# Fitting a nanobody to ribosome hibernation promoting factor

A glutamate juts from the middle of a helix on bacterial ribosome hibernation promoting factor, offering a binder both a negative charge and a short hydrocarbon stem. That helix and a nearby strand form the site for this ranked series of nanobody variants. All structures and binding effects here are computed, with nothing measured.

Target sequence: MSNNPHVINVGLTFRNVEATDAIKSYATEKITHCLEKFVHQDTEAHVVLRVEKNRQIAEVTFHLNGAHFNGKEESADLYAAIDALVDSLGHQLRKHKEKLTSHH

Starting nanobody: QLQLVESGGGLVQAGGSLRLSCTASGFKIVMGWFRQGPGKEREFVASIRYLYGKAYYADSVKGRFTISRDNAKNTLYLQMNSLKSEDTAVYYCAASQINVLASEKRAQYWGKGTRVTVSS

Co-folded model of the target and the binder:
């Protein structure tokens, strides 16, 4: 039996940062865990992790329920940037879902 | 690259216990166990979300088998209790970089397998 009926495929792009297995696993799971709460079909997300000087940046783009979503967060630490991105994305998705379901 | 190495298989009497181990290094988010008995298709046994620890089990093993992991040691475990002759199989460690590992089609990486024989 399926653990989750909808597949979430997270594509990672790394710019000016080493793509360790640890950061790949962390970013993929964090984004997946956030999105799987909201998806109604198989979904693909694209995540860019990059460093510019002292800026550690995490970005995501995806489509959900006919809408295009994106997010960008930065921190002094890339893991922290991912956490901030997931928190921000969760707020956006919850707000969007509430708007769609509160018609009356 | 993800590499998976199983160990812990062997011969055990019905009602006995075994613990399988799988060392795994590399990128993954779901790990699990599948098995293939004599003359049968490979079937799902159990899976776990590696970061969060949420586990899933096939109905045939619920209450008897426990999947777990030790992230610090990069090791996945399957504790098999109350073993039956029907549990005789080659057990395979499997892993995925996507959120689904409920079927053979969804496993992206496989170990070589470890044999478990349950004698009556």
């Amino acid at each position: 039996m399926s653990n989750n009926p909808h597949v979430i495929n997270v594509g990672l792009t790394f710019r000016n940062v080493e793509a360790t297995d640890a950061i790949k696993s962390y970013a993929t799971e964090k984004i997946t865990h956030c999105l799987e709460k909201f998806v109604h079909q198989d979904t693909e997300a694209h995540v860019v992790l990059r460093v510019e000087k002292n800026r550690q940046i995490a970005e995501v783009t995806f489509h959900l329920n006919g809408a295009h979503f994106n997010g960008k967060e930065e921190s002094a630490d890339l893991y922290a940037a991912i956490d901030a991105l997931v928190d921000s994305l969760g707020h956006q998705l919850r707000k969007h879902k509430e708007k769609l379901t509160s018609h009356h | 690259q993800l590499q998976l190495v199983e160990s812990g298989g062997g011969l055990v009497q019905a009602g006995g216990s075994l613990r399988l181990s799988c060392t795994a290094s590399g990128f993954k988010i779901v790990m699990g166990w599948f098995r293939q008995g004599p003359g049968k298709e490979r079937e799902f046994v159990a899976s776990i979300r590696y970061l969060y620890g949420k586990a899933y089990y096939a109905d045939s093993v619920k209450g008897r088998f426990t999947i777990s992991r030790d992230n610090a040691k990069n090791t996945l475990y399957l504790q098999m209790n109350s073993l039956k002759s029907e549990d005789t199989a080659v057990y395979y460690c499997a892993a995925s970089q996507i959120n689904v590992l409920a079927s053979e089609k969804r496993a992206q990486y496989w170990g070589k397998g470890t044999r478990v024989t349950v004698s009556s």

Numbering runs sequentially along each chain, with no antibody scheme, making that glutamate the target's Glu29. Every change is to the binder, and each trial is compared with the reference, the best design so far.

## Trial 1: p.Tyr52Ala

Is p.Tyr52Ala something I'd regret ordering?

Result: Probably; predicted binding gets far worse.

Tyr52, in the binding loop CDR2, rests against target Glu29 and His33. Alanine removes the ring, and the binder can no longer be placed reliably, suggesting that this broad surface helps anchor it.

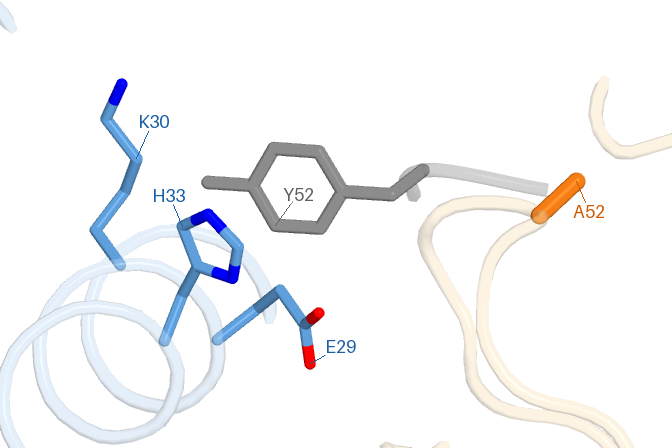
Close-up of p.Tyr52Ala, with the old side chain gray, the new one orange, and target Glu29, Lys30 and His33 blue. These views use one predicted model apiece and draw its polar contacts as dashes; a bond that most other predictions lack is treated as absent in the text.

## Trial 2: p.Gly26Ala

What is the binding outcome of p.Gly26Ala?

Result: Impaired binding is predicted.

Gly26, in CDR1, only grazes target Asp21 and Ser25, yet alanine leaves the binder's placement uncertain. The loop may need glycine's small size or backbone freedom.

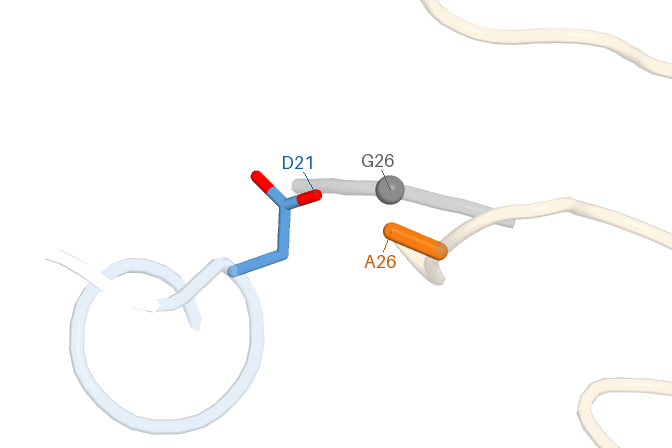
The p.Gly26Ala change beside target Asp21.

## Trial 3: p.Ile29His + p.Leu101Ser + p.Arg106Ile

Would these three changes be a step backward?

Result: Yes, modelled binding worsens sharply.

Binder Ile29 lies against target Thr28, Glu29 and Thr32. In CDR3, Leu101 has no consistent partner and Arg106 just brushes target Val7. The variant has no dependable binding geometry. Polar histidine may suit the helix poorly, but no change is isolated.

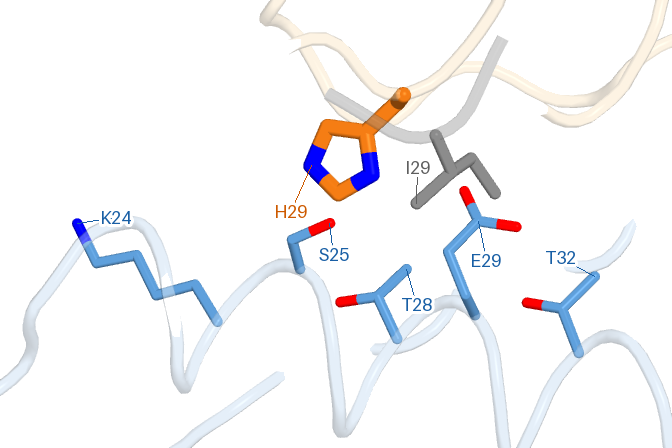
The p.Ile29His change with target Lys24, Ser25, Thr28, Glu29 and Thr32.

## Trial 4: p.Asn99Tyr

Would I regret ordering p.Asn99Tyr?

Result: Probably; binding is expected to be much weaker.

Asn99, in CDR3, hydrogen-bonds to the backbone of target His6 and Ile8 and sits against Val7 and Thr32. With tyrosine, no clear arrangement emerges. Its bulky ring probably cannot reproduce the amide's bonds.

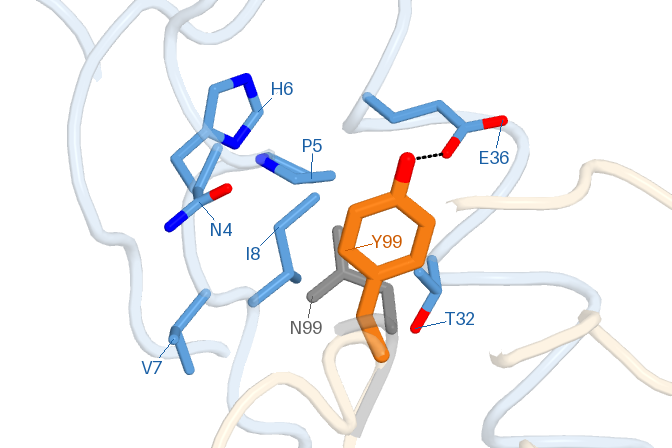
The p.Asn99Tyr change among target residues including His6, Val7, Ile8 and Thr32.

## Trial 5: p.Tyr56Met + p.Ile98Val + p.Glu104Pro

How does binding fare with this trio?

Result: Predicted binding improves, and all three changes enter the reference.

Binder Ile98 only skims target Val7, Ile8 and Asn9, whereas the smaller valine settles against Val7 and Asn9. Met56 gives up tyrosine's contact with target Asn3, and position 104 has no steady partner either way. A closer fit to the strand or a proline-stiffened CDR3 could help, but their contributions cannot be separated.

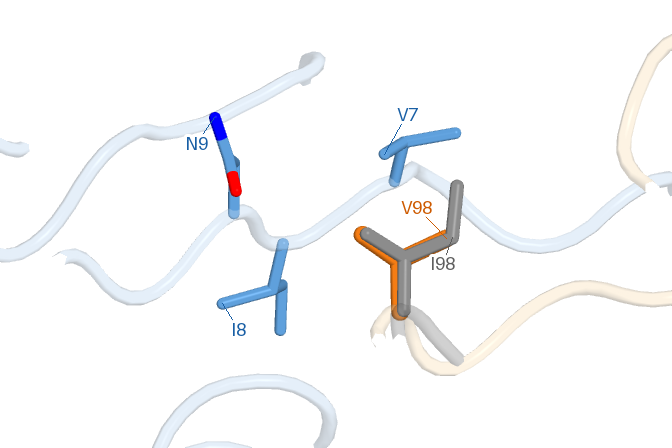
The p.Ile98Val change beside target Val7, Ile8 and Asn9.

## Trial 6: p.Lys28Thr + p.Tyr52Ser + p.Gln108Asp

Would this combination set the binder back?

Result: Yes, computed binding worsens greatly.

In the reference, Lys28 makes a backbone hydrogen bond to target Ser25, Tyr52 covers target Glu29 and His33, and Gln108 has no lasting contact. The variant cannot be positioned with confidence. Losing the ring is a plausible cause, though the other changes may contribute.

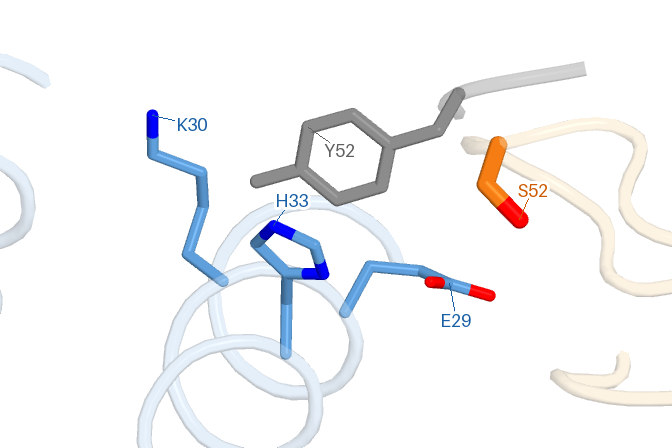
The p.Tyr52Ser change with target Glu29, Lys30 and His33.

## Trial 7: p.Gly26Tyr + p.Ile29Gln + p.Arg49Asn

Is this a variant I'd be sorry to order?

Result: Probably; predicted binding falls steeply.

Binder Arg49 forms salt bridges with target Glu29 and Glu36, which neutral asparagine cannot do. Meanwhile, the binder's helix-facing Ile29 turns polar and its tiny Gly26 becomes bulky. Any of these could explain why no reliable complex emerges.

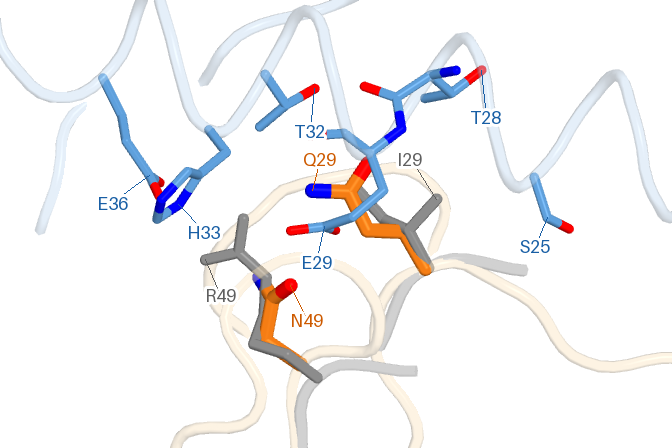
The p.Ile29Gln + p.Arg49Asn changes, laid onto the reference pose, near target Thr28, Glu29, Thr32 and Glu36.

## Trial 8: p.Lys28Leu + p.Asn99Asp + p.Arg106Leu

What do these changes do to binding?

Result: Severely impaired binding is predicted, with no trustworthy placement.

The reference's Asn99 hydrogen-bonds to target Glu36 as well as the His6 and Ile8 backbone. Aspartate lacks the amide's donor group and may repel Glu36. Binder Lys28, by target Ser25, and Arg106, by target Val7, also lose their positive charges, so the cause stays open.

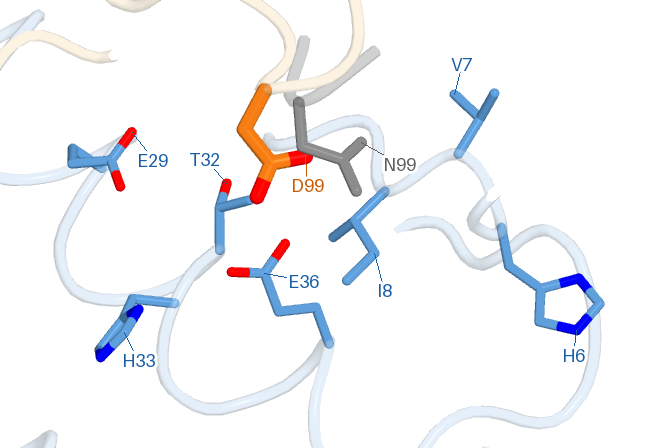
The p.Asn99Asp change, laid onto the reference pose, near target His6, Ile8, Thr32 and Glu36.

## Trial 9: p.Arg106Leu

Would p.Arg106Leu alone be a step backward?

Result: Yes, modelled binding is far worse.

Arginine only brushes target Val7, and leucine finds no regular partner. Elsewhere, binder Lys28 loses its backbone bond to target Ser25, while Phe27 and Asn99 gain packing against target Asp21 and Ile8, respectively. The local contacts do not explain so large a drop.

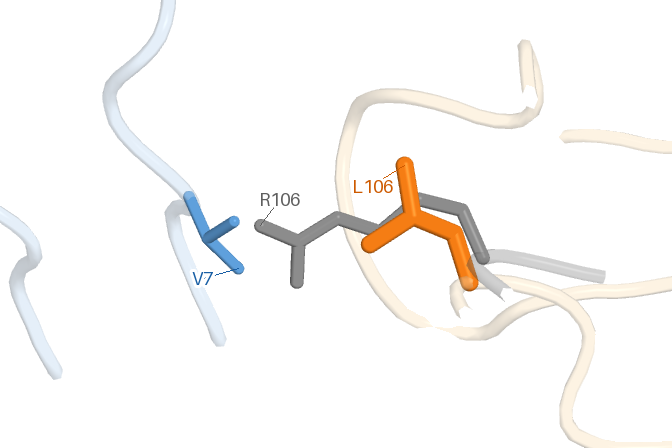
The p.Arg106Leu change beside target Val7.

## Trial 10: p.Tyr52Ser

Would I regret ordering p.Tyr52Ser by itself?

Result: Probably; expected binding gets much worse.

Where tyrosine spans target Glu29 and His33, serine scarcely reaches Glu29. Binder Asn99 gains contact with target Ile8, apparently too little to compensate. As with alanine, the missing ring seems to be the problem.

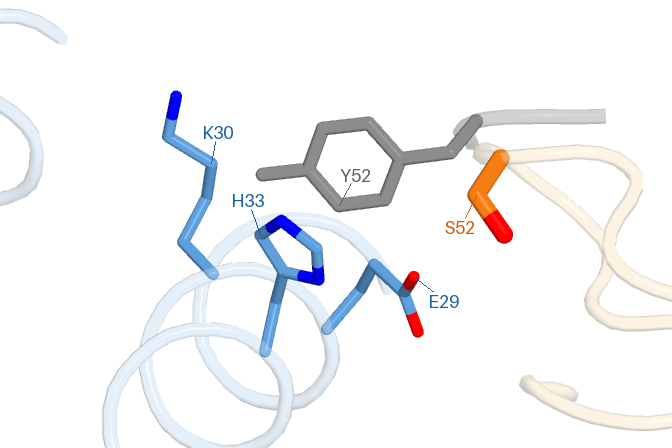
The p.Tyr52Ser change near target Glu29, Lys30 and His33.

## Trial 11: p.Ile29Leu

What is the binding outcome of p.Ile29Leu?

Result: Predicted binding is greatly impaired.

Leucine keeps contact with target Thr28 and Glu29 but loses Thr32. Binder Lys28 also loses its backbone bond to target Ser25, although Asn99 gains packing against target Ile8. Moving the side chain's branch by one carbon may be enough to unsettle CDR1.

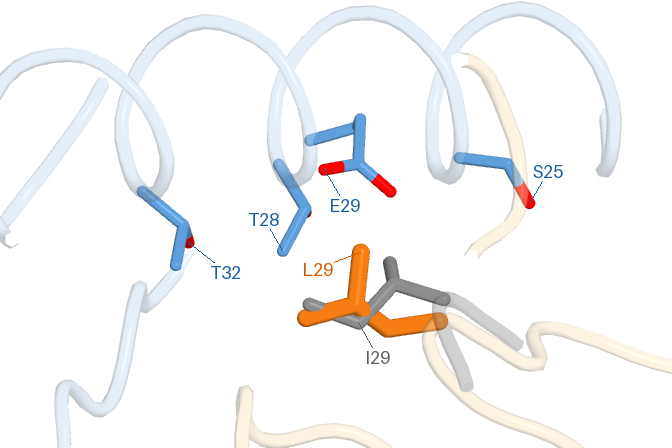
The p.Ile29Leu change with target Ser25, Thr28, Glu29 and Thr32.

## Trial 12: p.Asn99Gln

Would p.Asn99Gln be a step backward?

Result: No, more like standing still in predicted binding. The reference keeps asparagine.

Glutamine preserves the bonds to the target's His6 and Ile8 backbone and the contact with Thr32. The bond to target Glu36 goes, as does binder Val98's contact with target Asn9. An amide that reaches the backbone appears to matter most.

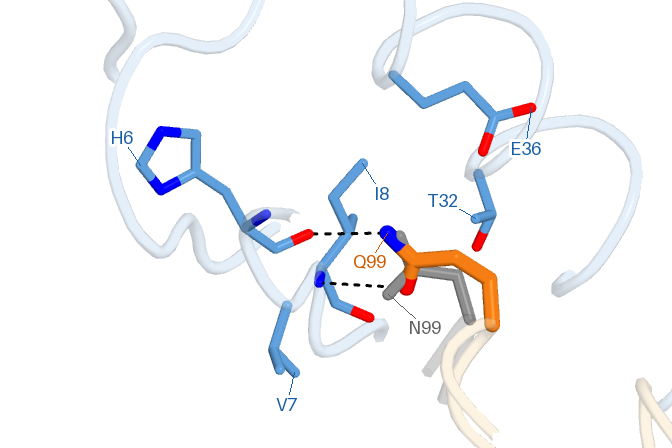
The p.Asn99Gln change with target His6, Val7, Ile8, Thr32 and Glu36.

## Trial 13: p.Arg49Lys

Is p.Arg49Lys something I'd regret ordering?

Result: No, it improves computed binding and joins the reference.

Arginine pairs with target Glu29 and Glu36, lysine with Glu36 alone. However, binder Leu51 and Tyr52 gain backbone hydrogen bonds to Glu29, and binder Ile29 gains contact with target Ser25. The slimmer lysine may free Glu29 to engage the CDR2 backbone.

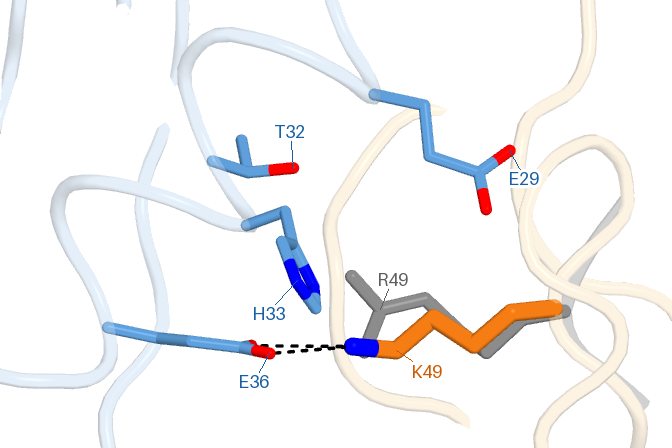
The p.Arg49Lys change with target Glu29, Thr32, His33 and Glu36.

## Trial 14: p.Tyr50Ile

How does binding respond to p.Tyr50Ile?

Result: Improved binding is predicted, and isoleucine is carried forward.

Both residues make a backbone hydrogen bond to target Glu29, so the contacts leave the gain unexplained. The branched side chain might favor a useful CDR2 shape.

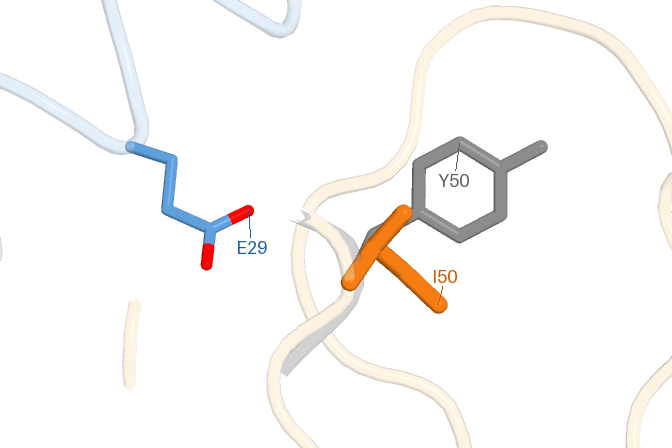
The p.Tyr50Ile change beside target Glu29.

## Trial 15: p.Gly26Thr

Would p.Gly26Thr set the binder back?

Result: Yes, modelled binding drops a long way.

Glycine grazes target Asp21 and Ser25, threonine only Asp21. Next door, binder Phe27 loses its packing against target Asp21, Lys24 and Ser25. Together with the alanine result, this suggests that glycine lets the loop seat that ring.

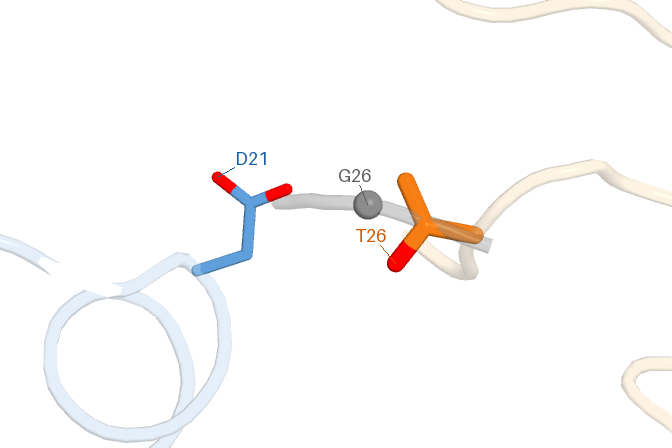
The p.Gly26Thr change beside target Asp21.

## Trial 16: p.Phe27Tyr

Would I be sorry to order p.Phe27Tyr?

Result: Not really; predicted binding is about the same. The reference keeps phenylalanine.

Both rings lie against target Asp21, Lys24, Ser25 and Thr28. Tyrosine adds contact with target Leu12 and a hydrogen bond to Thr28, gains perhaps offset by the cost of stripping water from its hydroxyl.

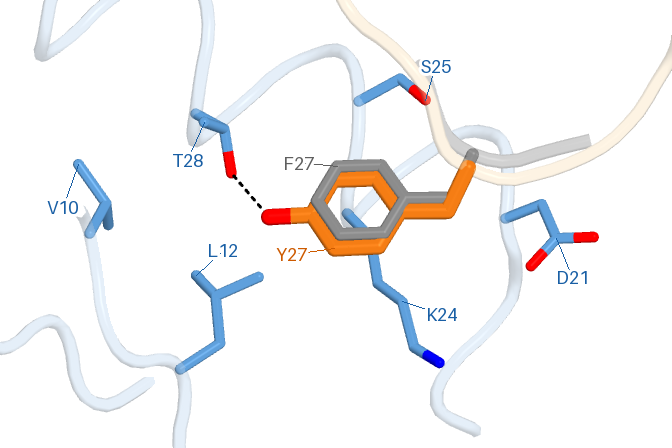
The p.Phe27Tyr change among target residues including Leu12, Asp21, Lys24, Ser25 and Thr28.

## Trial 17: p.Ile29Phe + p.Tyr52Ser + p.Val98Leu

What happens to binding with this combination?

Result: It is predicted to be severely impaired.

Larger side chains replace binder Ile29, against target Ser25, Thr28 and Glu29, and binder Val98, against target Val7. The Tyr52 ring also disappears, and the binder's position becomes uncertain. Crowding is possible, but p.Tyr52Ser alone is already costly in trial 10.

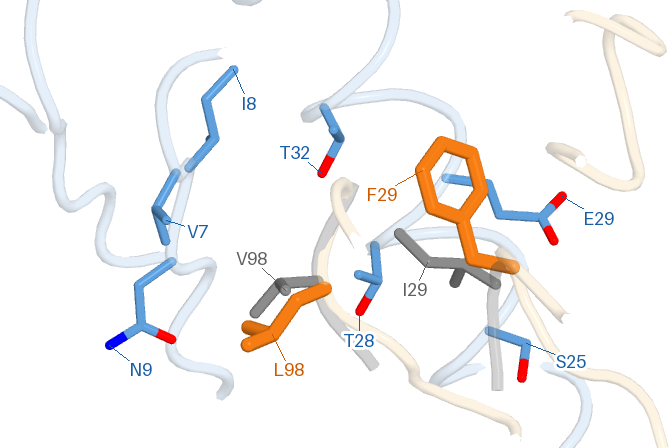
The p.Ile29Phe + p.Val98Leu changes near target Val7, Asn9, Ser25, Thr28 and Glu29.

## Trial 18: p.Tyr52Ser

Would p.Tyr52Ser be a step backward with Lys49 and Ile50 in place?

Result: Yes, computed binding is again far worse.

Serine keeps the backbone hydrogen bond to target Glu29 but loses tyrosine's packing against Glu29, Lys30 and His33. That bond seems unable to stand in for the ring.

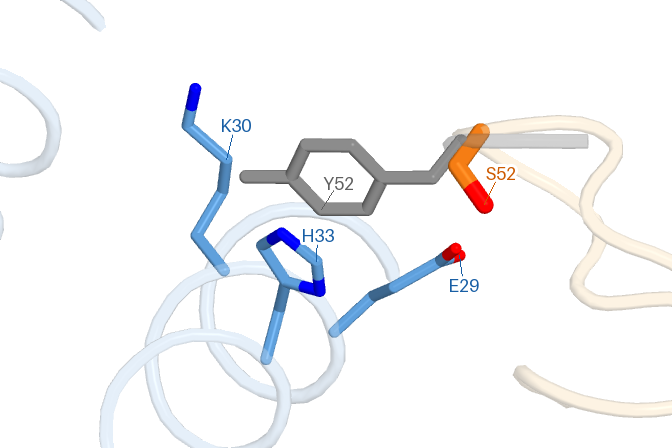
The p.Tyr52Ser change alongside target Glu29, Lys30 and His33.

## What this target wants

The best design is the reference from trial 14, carrying p.Arg49Lys + p.Tyr50Ile + p.Tyr56Met + p.Ile98Val + p.Glu104Pro. Its predicted binding is far better than the starting nanobody's, and its interface is modelled with confidence.

Final sequence: QLQLVESGGGLVQAGGSLRLSCTASGFKIVMGWFRQGPGKEREFVASIKILYGKAMYADSVKGRFTISRDNAKNTLYLQMNSLKSEDTAVYYCAASQVNVLASPKRAQYWGKGTRVTVSS

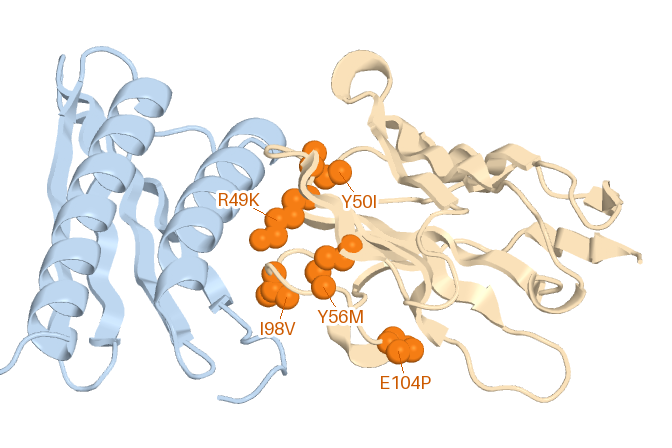
The whole final complex, with the target pale blue, the binder pale orange, and side chains that differ from the start as orange spheres.

Along the target helix, the predictions favor an aromatic ring at binder position 27, either phenylalanine or tyrosine, with glycine at 26 and isoleucine at 29. In CDR2, they favor lysine at 49 facing target Glu36, a backbone at 50 to 52 that hydrogen-bonds to target Glu29, and isoleucine over tyrosine at 50. Binder Leu51 and Tyr52 supply packing, with the tyrosine covering target Glu29, Lys30 and His33.

At the target's strand and the loop before it, the predictions favor a neutral amide at binder position 99 to bond with the His6 and Ile8 backbone. Binder Val98, Val100 and Arg106 gather around target Val7, though valine at 98 is never tested alone.

The changes to avoid, on these predictions, are adding a side chain at binder position 26, shrinking Tyr52, putting a bulky ring at 99, and swapping Ile29 or Arg106 for leucine. Even a residue that hardly meets the target can be worth keeping.